# Mutating a helical minibinder against a GatB/YqeY domain-containing protein

The target is a GatB/YqeY domain-containing protein from unclassified Candidatus Omnitrophota.

Target sequence: MTLEKKIENEVKTALKNGDKIKVSTLRMLKADIANARLTGEKRDLKETDILKIVQRQIKQHKDSIEQFEKGKRQDLVEKEKKELLILQGYMPEQLSDQELENIISETVSELGATGKKEMGKVIKAVMEKTKGRAEGKKVSQIASGLLSHSGASHDKDSDTKKG

Starting binder: DRERREERREEIQFLRQALRRYLRRASNARLFLNNGGVDPEEQRDLQAELREYVREIARLLAQLRREERHDDGDGGDLFRDLRRALRRVLARV

The two are predicted to dock like this:
Amino acid sequence: MTLEKKIENEVKTALKNGDKIKVSTLRMLKADIANARLTGEKRDLKETDILKIVQRQIKQHKDSIEQFEKGKRQDLVEKEKKELLILQGYMPEQLSDQELENIISETVSELGATGKKEMGKVIKAVMEKTKGRAEGKKVSQIASGLLSHSGASHDKDSDTKKG
Amino acid sequence: DRERREERREEIQFLRQALRRYLRRASNARLFLNNGGVDPEEQRDLQAELREYVREIARLLAQLRREERHDDGDGGDLFRDLRRALRRVLARV
Repeated sequence: MTLEKKIENEVKTALKNGDKIKVSTLRMLKADIANARLTGEKRDLKETDILKIVQRQIKQHKDSIEQFEKGKRQDLVEKEKKELLILQGYMPEQLSDQELENIISETVSELGATGKKEMGKVIKAVMEKTKGRAEGKKVSQIASGLLSHSGASHDKDSDTKKG
Repeated sequence: DRERREERREEIQFLRQALRRYLRRASNARLFLNNGGVDPEEQRDLQAELREYVREIARLLAQLRREERHDDGDGGDLFRDLRRALRRVLARV
């Protein structure tokens, strides 16, 4: 059963169960999926594309919770938290920081990436390998650290022509 | 006074984010209603959900208008943009 079909079935189940929060949460997810087909590149969405949409909504909910807590809007915070938990249930088990670091380091080596110029290439490859098991922000942070250090100026040209 | 202006600016940021989220929810619910393919039970639930989103948007817009009047007077560009977006959600087919 595809992820999109699972979401469709769970909307119907939630509606029958009177779970209004889950219905509204999953409808927002369905709407973003449909919108991505209509306004984006107008191509078939792979499961990884749908997982990116879920991750984006998760991030939006986390950002909203943080800001609503600062503004002491507890009614909004509680609703956002319930929705966040529902969305998180669709994500595969996330990679640990160490597992992710290993994958990013391996990808940097495979691509021969030496500097931040190649950051986008590295991030794209890592997101494909991890298939929704890593947040893009965390990947970007780790990759930036690796490419800054590896691209530091190990002064290759100082070795040439020694002599 | 300076602290009061910063608090107002933060409140406007919170209101902006909440309004954007509810406007997206309302817009997407309207899309499902307009494009069809939902059974009557789901249609009724979508209509109820849309009404709730519109109600929340109206409350948040009123709050935003009060905060912007203290900050800029005439410069309610964000308020006008969001109200226009709400009208598009309401004025569909």

The structures and binding effects described here are inferred by computation, not observed in experiments.

## 1. Glutamate 49 to leucine

Glu49, on the binder's second helix, rests against target Ser24 and forms a salt bridge with target Arg27. The predicted interaction suffers badly with leucine here. The variant cannot be placed reliably on the target, probably because a hydrocarbon side chain offers the arginine no countercharge. The starting design remains the reference.

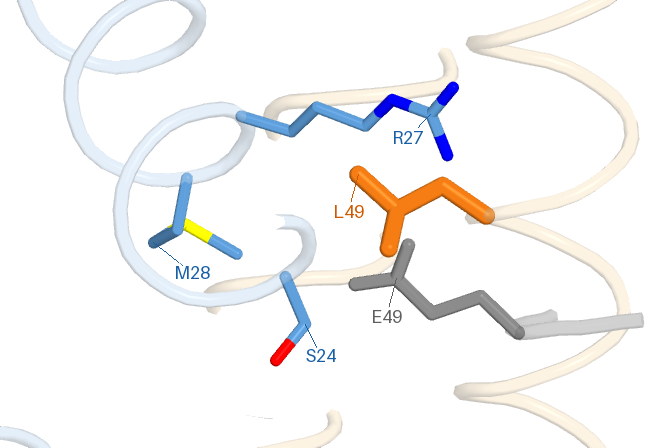
Glutamate 49 to leucine, with the old side chain in gray, the new one in orange, and target Ser24, Arg27 and Met28 in blue. Throughout, dashed lines are the polar contacts of just the one model drawn; the text goes by what most predictions agree on, which may be fewer bonds.

## 2. Glutamate 11 to serine, phenylalanine 14 to leucine, glutamate 41 to leucine and glutamate 42 to proline

On the binder's first helix, Glu11 has no consistent partner and Phe14 lies against target Gln67. On the second, Glu41 and Glu42 touch target Leu15, and Glu42 also pairs with target Arg27. With these mutations in place, the binder is expected to bind worse. No convincing binding mode emerges. Proline could both disturb the helix and cost a salt bridge, but its effect cannot be separated from the others.

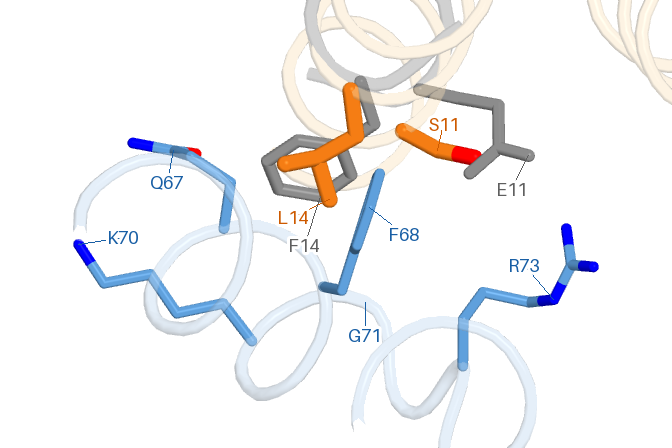
Phenylalanine 14 to leucine and glutamate 11 to serine, with target Gln67, Phe68, Lys70, Gly71 and Arg73.

## 3. Phenylalanine 32 to tyrosine

Phe32, late in the binder's first helix, sits against target Arg27, Lys30 and Ala31. Under this mutation, the modelled interface becomes stronger. Tyrosine stays against Arg27 and hydrogen bonds to its backbone, so the added hydroxyl probably anchors the ring. That apparently outweighs binder Asn28 leaving target Ala31, and binder Asp45 leaving target Leu15 and Arg27. This variant becomes the reference.

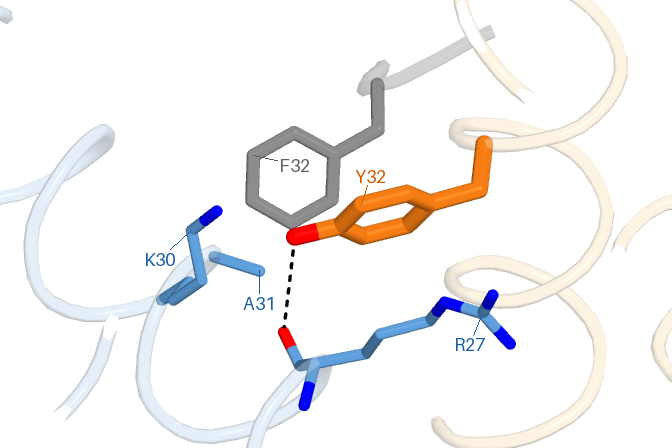
Phenylalanine 32 to tyrosine, with target Arg27, Lys30 and Ala31.

## 4. Leucine 46 to valine

Leu46, on the binder's second helix, leans on target Arg27. Valine seems to hurt predicted binding. It still touches Arg27, while contacts elsewhere reshuffle: binder Arg24, for example, trades packing against target Met28 for Gln60, and binder Glu42 leaves target Leu15. A shorter, beta-branched side chain may support this helix less well.

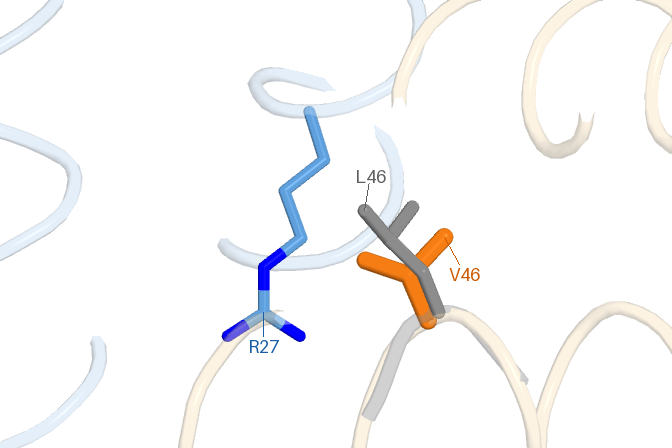
Leucine 46 to valine beside target Arg27, with the old binder superposed on the new pose.

## 5. Leucine 60 to serine

Leu60, farther along the same helix, only grazes target Arg73. The computed interaction suffers in the serine variant. Serine makes no lasting contact, but so little is lost that the interface hardly explains the result; leucine may help stabilize the binder's own fold.

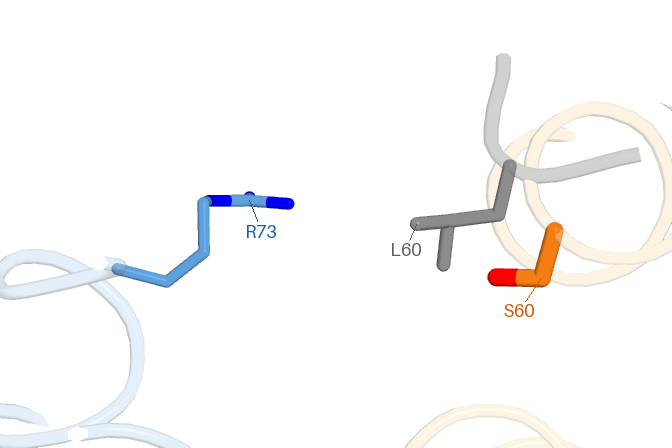
Leucine 60 to serine, with target Arg73.

## 6. Glutamate 42 to arginine

Binder Glu42 touches target Leu15 and forms a salt bridge with target Arg27. With arginine in place, the binder is predicted to bind far worse. It finds no well-defined position on the target, plausibly because attraction to Arg27 has turned into repulsion.

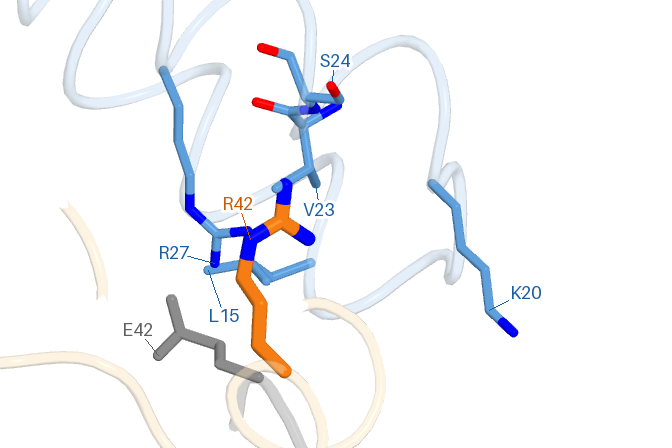
Glutamate 42 to arginine, superposed on the earlier design's pose, with target Leu15, Lys20, Val23, Ser24 and Arg27.

## 7. Asparagine 28 to serine

Asn28, on the binder's first helix, hydrogen bonds to the backbone of target Arg27 and touches target Met28. With serine, the modelled interface becomes neither noticeably stronger nor weaker. Both contacts survive, suggesting that either small polar residue can do the job. Extra packing elsewhere, including binder Leu31 against target Ala31, brings no clear advantage, and the reference keeps asparagine.

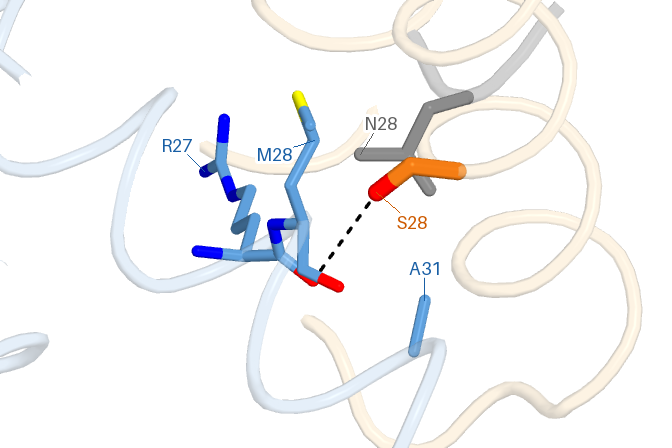
Asparagine 28 to serine, with target Arg27, Met28 and Ala31.

## 8. Glutamate 56 to leucine

Glu56, on the binder's second helix, just brushes target Arg73. The mutation seems to hurt binding in the prediction. Leucine reaches target Leu76, but the binder shifts. New hydrogen bonds form to target His61, Ser64 and Glu80, while binder Phe14, Gln17 and Arg24 lose their packing against target Leu76, Phe68 and Met28, respectively. Those losses probably outweigh the gains.

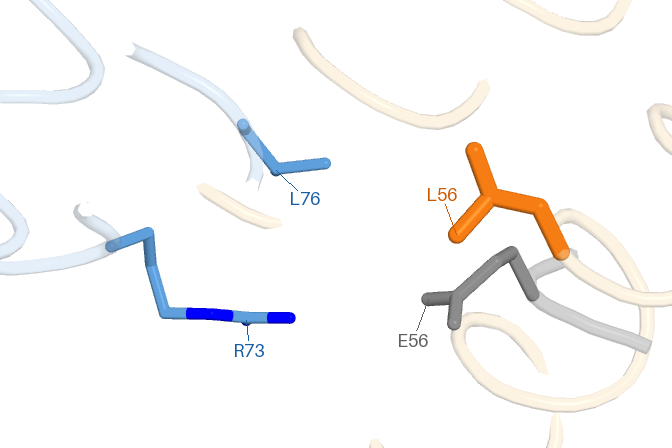
Glutamate 56 to leucine, with target Arg73 and Leu76.

## 9. Glutamine 17 to threonine

Gln17, on the binder's first helix, lies against target Gln67 and Phe68. The predicted interaction benefits from threonine. It keeps both contacts and adds target Ser64, so the compact side chain may fit this surface more snugly, even though binder Arg25 now approaches the like charge of target Lys79. Thr17 joins Tyr32 in the reference.

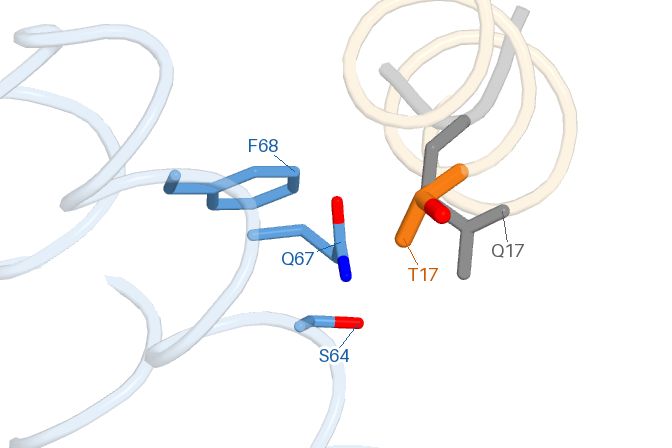
Glutamine 17 to threonine, with target Ser64, Gln67 and Phe68.

## 10. Leucine 31 to phenylalanine

Leu31, near the end of the binder's first helix, has no persistent contact with the target. With phenylalanine in place, the binder is expected to bind better. The ring has no steady partner either, so the contacts leave the gain unexplained. Phe31 is carried into the reference.

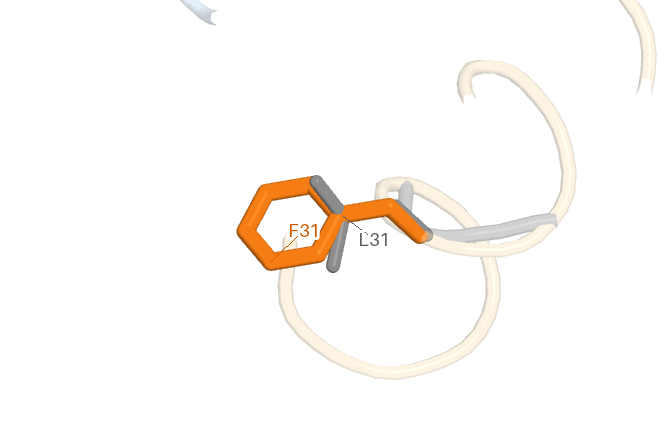
Leucine 31 to phenylalanine, with no target residue near enough to be drawn.

## 11. Arginine 24 to tyrosine

Arg24, on the binder's first helix, rests on target Met28 and hydrogen bonds to target Gln60. Under this mutation, the computed interface becomes weaker. Tyrosine keeps Met28 but hydrogen bonds to target Asp32 instead, and binder Asp45 loses a salt bridge with target Lys20. The rigid ring may be a poor substitute for arginine's flexible reach.

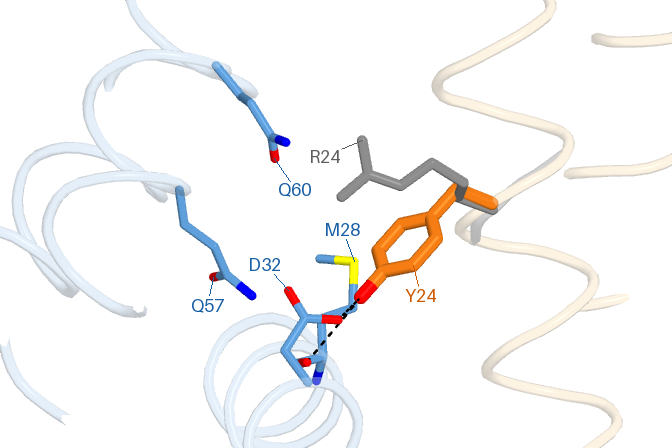
Arginine 24 to tyrosine, with target Met28, Asp32, Gln57 and Gln60.

## 12. Arginine 24 to lysine

The starting point is again binder Arg24, touching target Met28 and Gln60. Lysine seems to hurt predicted binding. It retains Met28 and forms a salt bridge with target Asp32, yet, like tyrosine, misses Gln60. Positive charge alone appears insufficient; the shape and hydrogen bonding of the guanidinium group may be what matters.

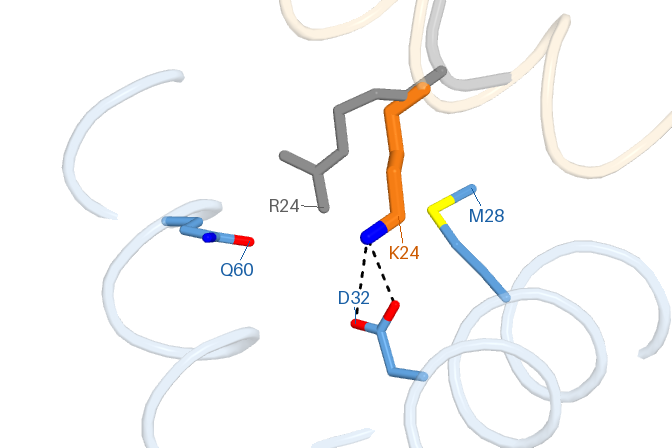
Arginine 24 to lysine, with target Met28, Asp32 and Gln60.

## 13. Alanine 18 to tyrosine

Ala18, on the binder's first helix, sits against target Phe68. The tyrosine variant is predicted to bind much more loosely. Its ring touches target Phe68 and Leu76, but binder Phe14, Tyr22 and Arg25 lose their packing against target Gly71, Leu76 and Lys79, respectively. The added bulk probably crowds its neighbors off the surface.

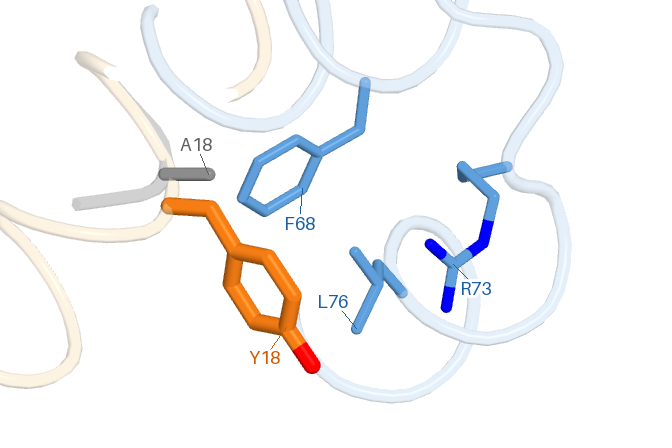
Alanine 18 to tyrosine, with target Phe68, Arg73 and Leu76.

## 14. Phenylalanine 14 to leucine, asparagine 28 to glutamate, aspartate 45 to proline and glutamate 49 to phenylalanine

In the reference, Phe14 contacts target Phe68, Gly71, Arg73 and Leu76, and Asn28 touches target Met28. Binder Asp45 pairs with target Lys20, while Glu49 skims target Lys20 and Ser24. The modelled interaction suffers severely in this variant, and no dependable arrangement of the complex is found. Removing two acids facing a basic patch and putting proline in a helix are both plausible causes, though neither is isolated.

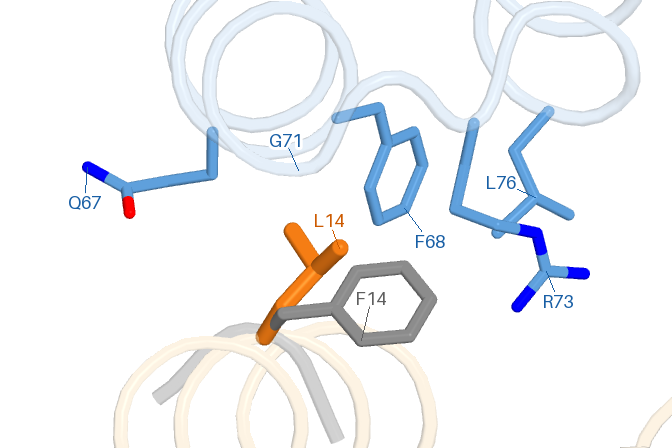
Phenylalanine 14 to leucine, with target Gln67, Phe68, Gly71, Arg73 and Leu76.

## 15. Phenylalanine 14 to alanine, arginine 21 to methionine, arginine 25 to lysine and glycine 36 to leucine

Binder Phe14 covers the patch around target Phe68. On the same helix, Arg21 and Arg25 both form salt bridges with target Glu80 and Glu83; Arg21 also hydrogen bonds to target His61, and Arg25 lies against target Lys79. Gly36, in the binder's loop, has no regular partner. With these mutations in place, the binder is predicted to bind better, and it becomes the reference.

Ala14 keeps only target Phe68, and Met21 lies against target Phe68 and Glu80. Lys25 touches target Met28 and pairs with target Glu83, while Leu36 reaches target Lys30 and Ala34. Elsewhere, binder Glu10 gains target Lys70 and binder Asn28 gains target Ala31 and Asp32, while binder Tyr22 and Glu56 lose target Leu76 and Arg73, respectively. New nonpolar packing and less repulsion from Lys79 could explain the gain, but no single mutation can take the credit.

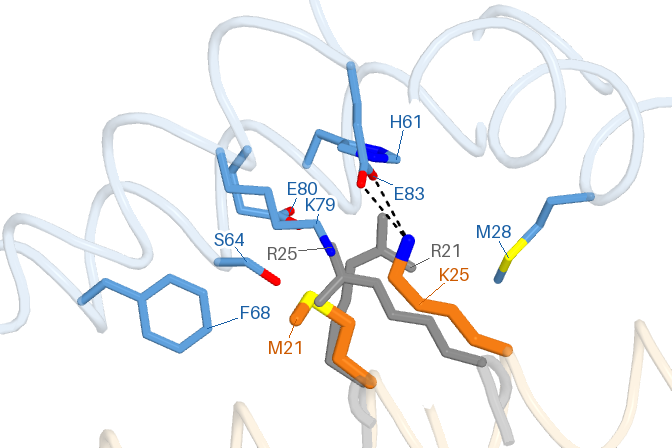
Arginine 21 to methionine and arginine 25 to lysine, with target residues including Met28, His61, Phe68, Lys79, Glu80 and Glu83.

## What the predictions favor

The best design is variant 15, which also carries Thr17, Phe31 and Tyr32 and is predicted to bind far better than the starting binder.

Final sequence: DRERREERREEIQALRTALRMYLRKASNARFYLNNLGVDPEEQRDLQAELREYVREIARLLAQLRREERHDDGDGGDLFRDLRRALRRVLARV

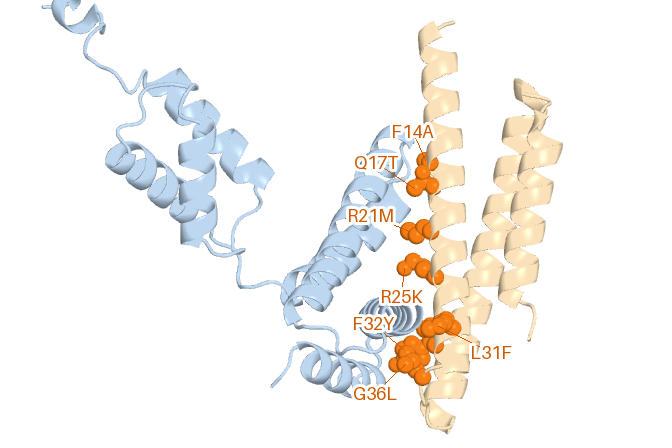
The final complex, with the target in pale blue, the binder in pale orange and side chains that differ from the start as orange spheres.

Around target Arg27, the predictions favor acidic side chains at binder positions 42, 45 and 49, all salt-bridged to it in the final model. They also favor leucine at 46 and tyrosine at 32, which ends up hydrogen bonding to target Lys30.

Against target Phe68, they favor compact residues at binder positions 17 and 18, with Ala14 and Met21 supported only as part of a combination. Target Met28 is covered by binder Arg24, Lys25 and a small polar residue at 28, with Lys25 also answering the charge of target Glu83. Nonpolar side chains at binder positions 31 and 36 extend the interface: in the final model, Phe31 does reach target Ala31, Ala34, Asn35 and Leu38.

The predictions argue against removing or reversing the charges facing target Arg27, adding bulk at binder position 18, replacing binder Arg24, shrinking binder Leu46 or Leu60, and putting leucine at 56. Proline in the second helix is also suspect, although it appears only alongside other mutations.